# Minibinder design against plant glycine cleavage system H protein

A binder to the mitochondrial glycine cleavage system H protein of flowering plants has to contend with a surface where nonpolar and charged side chains lie close together. Covering a nonpolar group releases ordered water and is usually favorable, whereas covering a charge is costly unless the binder supplies a polar partner. The chemical problem is to meet both needs from one small, folded scaffold.

Target sequence: MALRMWASSTANALKLSSSSRLHLSPTFSISRCFSNVLDGLKYAPSHEWVKHEGSVATIGITDHAQDHLGEVVFVELPEPGVSVTKGKGFGAVESVKATSDVNSPISGEVIEVNTGLTGKPGLINSSPYEDGWMIKIKPTSPDELESLLGAKEYTKFCEEEDAAH

Starting binder, a helical minibinder of 84 residues: PSVRTLLIVLRNIRDVAERRLASARRRGPTAEDRRDFRRLLPLFYRRSRRLRRARRRAGEEESEEEEEEEEENERVIEELEEYL

Predicted starting complex, target first:
Amino acid sequence: MALRMWASSTANALKLSSSSRLHLSPTFSISRCFSNVLDGLKYAPSHEWVKHEGSVATIGITDHAQDHLGEVVFVELPEPGVSVTKGKGFGAVESVKATSDVNSPISGEVIEVNTGLTGKPGLINSSPYEDGWMIKIKPTSPDELESLLGAKEYTKFCEEEDAAH
Amino acid sequence: PSVRTLLIVLRNIRDVAERRLASARRRGPTAEDRRDFRRLLPLFYRRSRRLRRARRRAGEEESEEEEEEEEENERVIEELEEYL
């Protein structure tokens, strides 16, 4: 009887108290998203990315943007051959929560659009930097890349923007 | 927007709604689920109305496959409404 009294009355009550407090020990900010920001890309403050490879630039929206938009149901894209201008909208993304214009981070001529987004717009959510690319352009003013944010600056911008809300 | 585009958009909205409803059936709806259902219903209604107008403008008749799609959309809409 001594073994049962010792094990059941004291240890279990204290362990349950400790367990409930231990579930709170790591502090995770609910407003803090683990957004991926890739090195080697350039970023606009409106949350578009640019990958410049030779004479072609690929453009999409960031992981931060897709996370704040929610599940995407439609993507509006331009026709190839259309010119895009730095800071001006070239298309739109519609989610269950909102519609957002997508602005071009640099100026150029559209040479390819991701037609796979018509039937699978959720690629923007699941693969924003890979399969979720939106347009490919031939830049007309490559100097415009110099005014965009690098990965470190974009990460800091997102942290400051999220903290201000 | 064209009839084809509107059909695709409605299918995408339905796919999102069905995933949310499957979770709500299994575990009961959360407050966040009910907020999402309130956002999804106007998207269905607005896009469905635009689809009917686009068909009239184009002089297009509804195919058997499109009738089945609209029946599925209506079932999903009714279930969303039951949670609200």

All structures and effects on binding described here come from computation, and none has been measured. Each mutant is built on the working design, the best sequence up to that point, and is compared with it. The starting binder is the first working design, and the prediction gives it no reliable position on the target.

## The middle of helix 1

Val16Glu, in the binder's first helix, is predicted to impair binding. The mutation replaces a small, branched hydrocarbon with a carboxylate, which is expensive to remove from water. Neither sequence docks convincingly, so the loss cannot be traced to a particular contact, and Val16 stays.

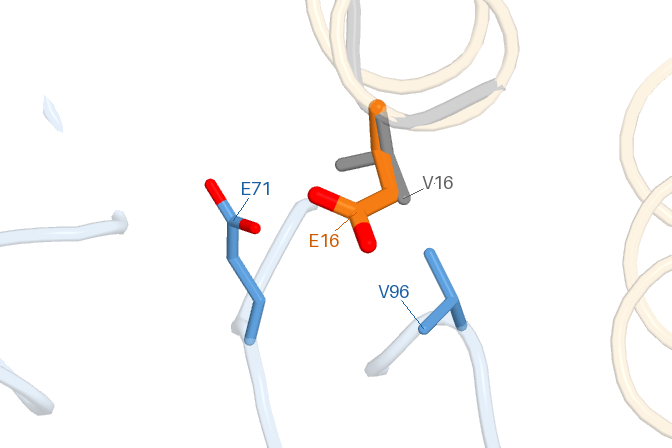
Val16Glu with target Glu71 and Val96, the old binder laid onto the new pose; in the close-ups the old side chain is gray, the new one orange and target residues blue. In every panel, a dashed line is a polar contact in that particular model; the text goes by what most predictions agree on, which may be fewer bonds.

With Asn12Tyr, one turn earlier in the helix, predicted binding is reduced. A compact amide that can donate and accept hydrogen bonds gives way to a much larger aromatic ring. The placement is uncertain before and after, so crowding is only a possible explanation. The working design keeps Asn12.

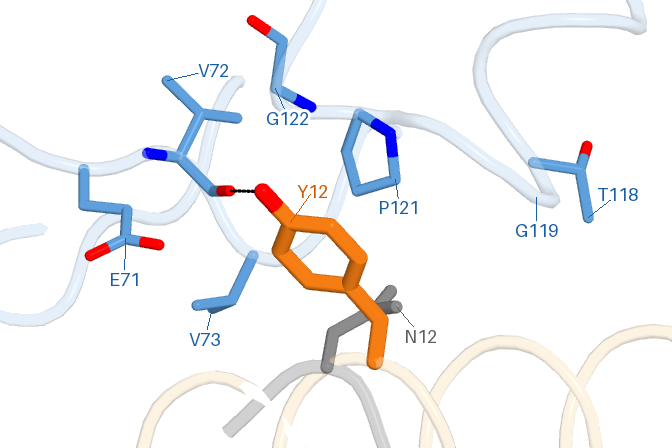
Asn12Tyr with target Glu71, Val72, Val73, Thr118, Gly119, Pro121 and Gly122.

Ile8Met leaves predicted binding essentially unchanged. Methionine is about as large as isoleucine and also nonpolar, but it is unbranched and more flexible. This conservative exchange does not settle the binder on the target and is not carried forward.

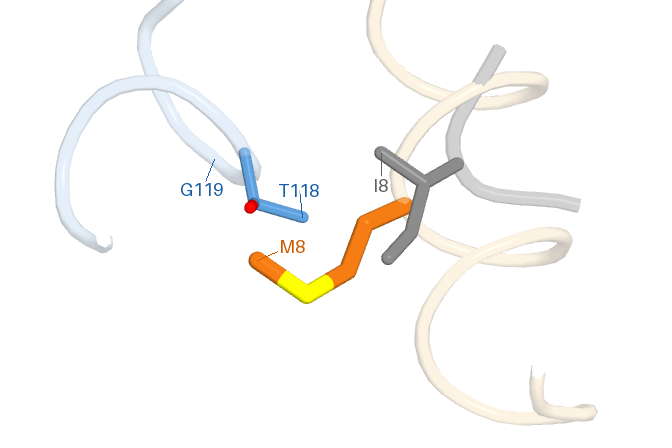
Ile8Met with target Thr118 and Gly119.

Ile8Tyr, at the same position, is predicted to impair binding. Since methionine is tolerated, the position may suit a moderate aliphatic chain better than a broad ring with a hydroxyl group. There is no dependable pose against which to check that inference, and Ile8 remains.

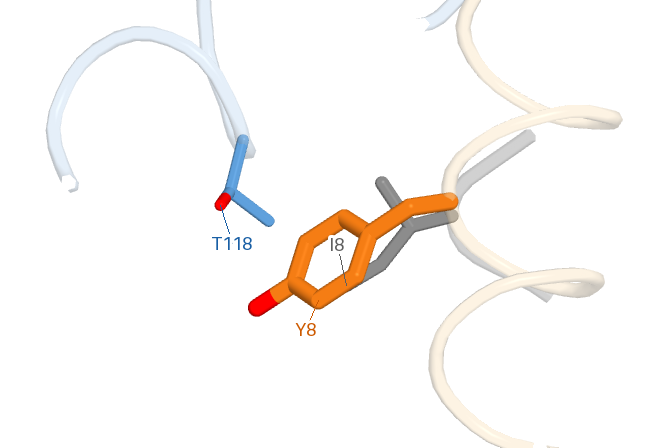
Ile8Tyr with target Thr118.

For Val16Asn, predicted binding is reduced, and the docking is still unresolved. Asparagine is neutral, so negative charge alone cannot account for both results at position 16. Asparagine and glutamate are both polar, which suggests that the nonpolar character of valine is what matters. The starting sequence is still the working design.

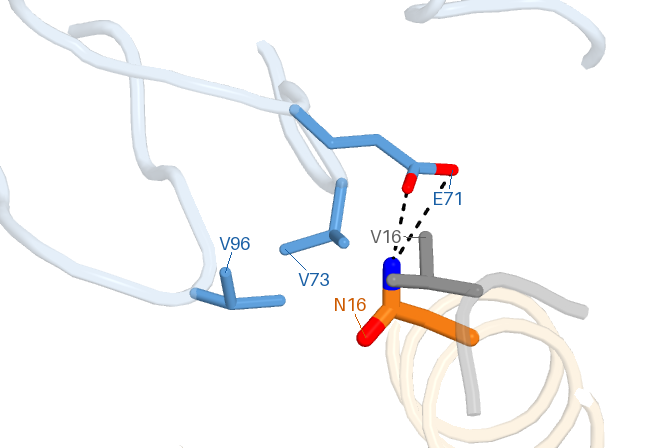
Val16Asn with target Glu71, Val73 and Val96.

## The face of helix 2

Arg47Tyr, in the binder's second helix, is predicted to improve binding greatly. The arginine version has no reliable pose, whereas the mutant takes up a defined one. Tyr47 lies against Phe74 and Glu94, both in strands of the target, and forms a hydrogen bond to Glu94. Tyrosine plausibly suits this spot because its ring can cover nonpolar surface while its hydroxyl offers a partner to the neighboring acid. Arginine could in principle pair with a glutamate too, so complementary charge alone appears insufficient here. This mutant becomes the working design.

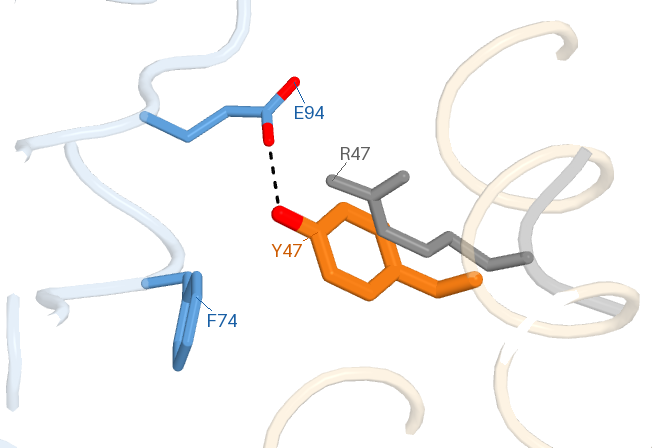
Arg47Tyr with target Phe74 and Glu94.

Asp36Gln, nearer the start of helix 2, is predicted to improve binding. Asp36 has no consistent contact with the target, and the longer glutamine just grazes Val96 in a target loop. So light a contact hardly explains the gain. Removing a negative charge near a target site that includes glutamates may help, as may the greater tendency of glutamine to form a helix. Gln36 joins the working design.

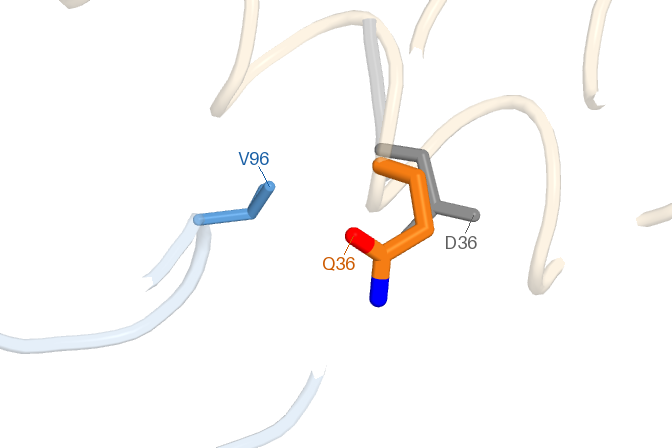
Asp36Gln with target Val96.

With Leu40Gln, one turn further along, predicted binding is sharply reduced. Leu40 rests against target Val96, and with glutamine in its place the binder as a whole can no longer be positioned reliably. The two side chains are similar in size, so the likely cause is the exchange of hydrocarbon for a polar amide at a hydrophobic contact. Glutamine can evidently serve at the fringe of Val96, as at position 36, yet be a poor choice directly against it. Leu40 is retained.

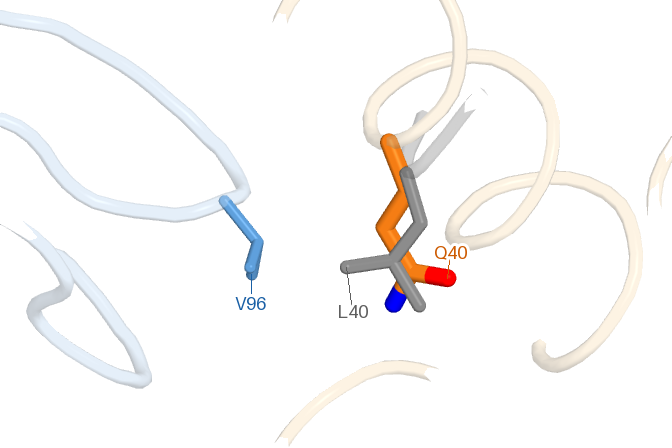
Leu40Gln with target Val96.

## Around Phe74 and the edges of the interface

Val9Ile, back in helix 1, is predicted to impair binding. Both valine and isoleucine sit against target Phe74, so the contacts do not explain the difference. One possibility is that valine already fills the available space and the extra carbon disturbs the fit. The working design keeps Val9.

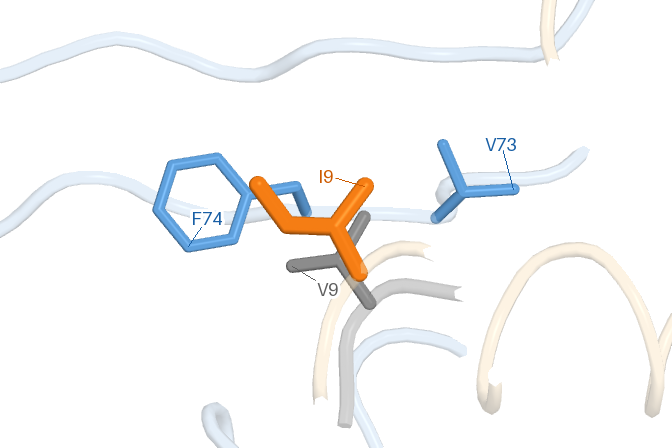
Val9Ile with target Val73 and Phe74.

For Thr5Leu, a turn closer to the binder's N-terminus, predicted binding is improved. Thr5 only brushes target Phe74, while leucine makes full contact with it. A longer, wholly nonpolar side chain probably covers more of the ring, and leucine also favors a helix more than threonine does. Set beside Val9Ile, this suggests that added bulk helps where a gap remains to be closed. Leu5 is carried forward.

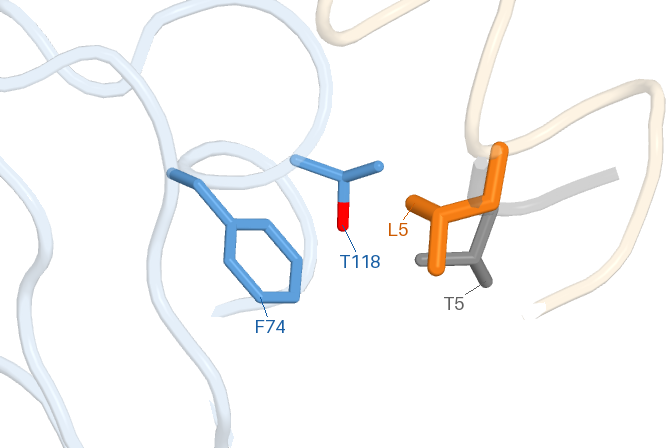
Thr5Leu with target Phe74 and Thr118.

The double mutant Leu6Ala/Gln36His is predicted to impair binding. Binder position 6, in helix 1, stays clear of the target as either leucine or alanine. At position 36, histidine keeps the glancing contact with target Val96 and adds an equally light one with Glu71. Shortening Leu6 might weaken the binder's own core, or histidine might fit the edge less well than glutamine, but neither mutation is tested alone. Both are dropped.

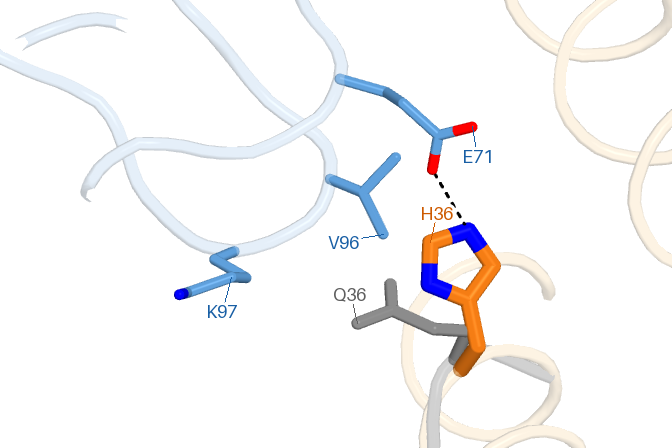
Gln36His with target Glu71, Val96 and Lys97.

With Pro1Met/Arg19Ala, predicted binding is improved. Pro1, in the loop at the binder's N-terminus, makes no lasting contact, whereas the long, flexible Met1 reaches target Phe74 and lies against it. In helix 1, Arg19 has a salt bridge to target Glu71, which is lost because alanine does not reach the target. The new nonpolar contact may outweigh the loss of an ion pair, or alanine may be helpful in itself; the double mutant cannot separate these. It does show that the Arg19 salt bridge is dispensable in this setting. Both mutations enter the working design.

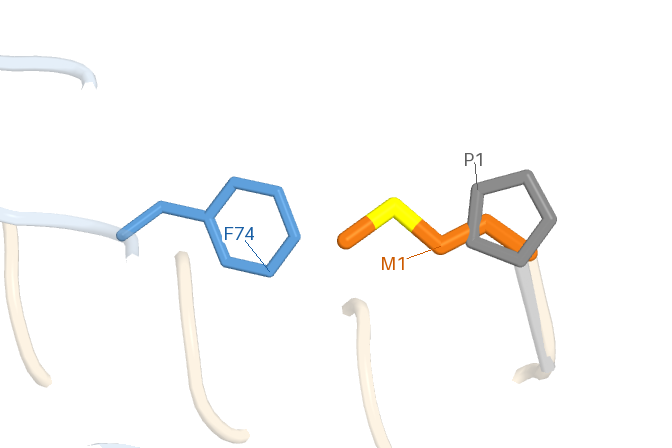
Pro1Met with target Phe74, the old binder laid onto the new pose.

## Contacts at Glu94 and Thr118, and further along helix 2

Arg46Lys makes little difference to predicted binding. Lysine at this helix 2 position preserves the salt bridge that arginine forms with target Glu94, which suggests that either long, positive side chain can do the job. Nearby, binder Leu43 loses its contact with target Val73, with no evident net cost. The working design stays as it is, with Arg46.

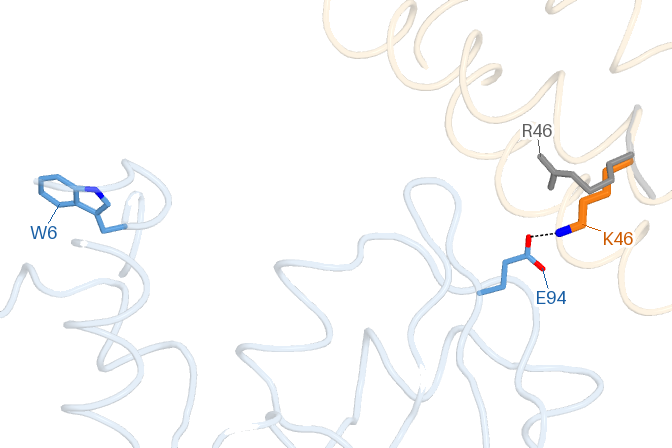
Arg46Lys with target Trp6 and Glu94.

For Ile8Val/Arg46Lys, predicted binding is about the same as for the working design. Valine, like isoleucine, leans on Thr118 in a target helix, and Lys46 again pairs with target Glu94. Because Arg46Lys alone is roughly neutral, trimming Ile8 by one carbon appears to cost little. That agrees with the earlier tolerance of methionine at position 8, although that result comes from a binder without a settled pose. Neither mutation is adopted.

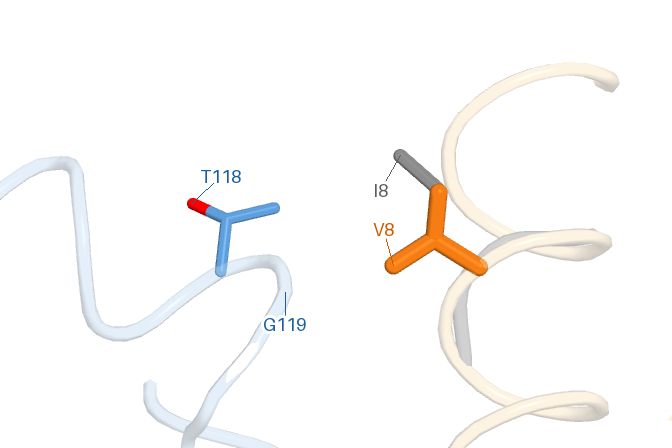
Ile8Val with target Thr118 and Gly119.

Arg55Glu leaves predicted binding effectively unchanged. Position 55 lies further along helix 2, and neither residue engages the target. Even a reversal of charge has little effect, presumably because the side chain is too far from the interface. Arg55 is kept.

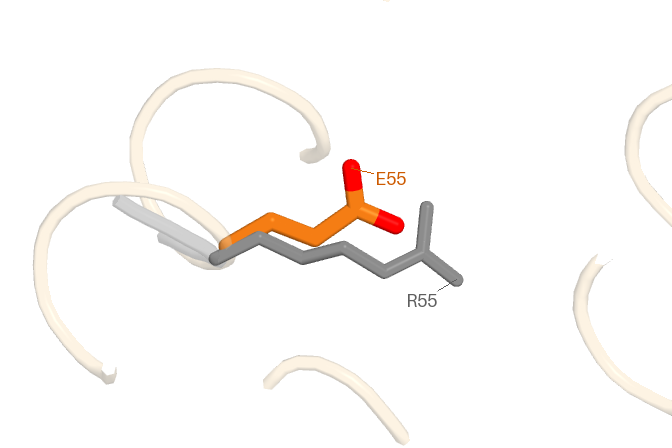
Arg55Glu, the old binder laid onto the new pose, with no target residue close enough to be drawn.

## The resulting design

The best design is Pro1Met/Thr5Leu/Arg19Ala/Asp36Gln/Arg47Tyr. Its predicted binding is far better than that of the starting binder, and its interface is modelled with confidence.

Final sequence: MSVRLLLIVLRNIRDVAEARLASARRRGPTAEDRRQFRRLLPLFYRYSRRLRRARRRAGEEESEEEEEEEEENERVIEELEEYL

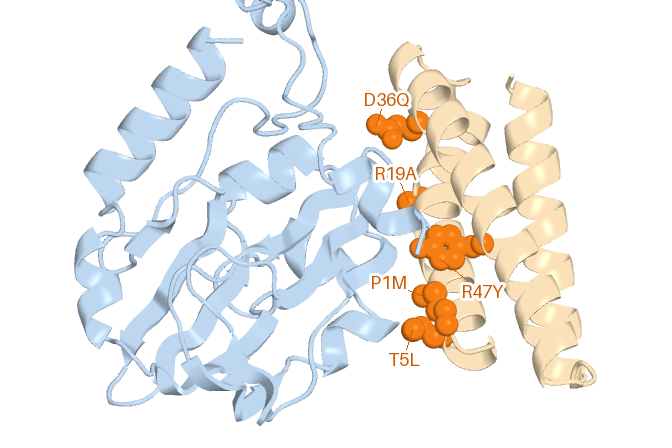
The whole final complex, with the target pale blue, the binder pale orange and the side chains that differ from the start as orange spheres.

## What the target wants from a binder

The predictions favor nonpolar cover for target Phe74, Val73 and Val96. Binder Met1, Leu5 and Val9 gather around Phe74, with leucine preferred to threonine at position 5 and valine to isoleucine at position 9. Ile13 and Leu43 meet Val73, while Leu40 and Leu43 cover Val96, joined by Arg39, which also lies against Lys97. Position 8, beside target Thr118, appears to accept a range of aliphatic side chains.

Polar partners complete the modelled interface. Target Glu94 takes a salt bridge from arginine or lysine at position 46 and a hydrogen bond from Tyr47, the source of the largest predicted gain. In the final model Tyr47 rests on Glu94 and no longer on Phe74. Asn12 hydrogen bonds to the backbone of target Val73 and Thr118 and fits against Val73 and Pro121, a role suited to a small amide. Target Glu71 pairs with binder Arg20 and is flanked by Val16. At the rim, glutamine is favored over aspartate at position 36.

The predictions argue above all against a polar replacement for Leu40, and against extra bulk at position 9. They also disfavor polar residues at position 16 and tyrosine at positions 8 and 12, though those results come from binders with no reliable pose and say less about the final interface.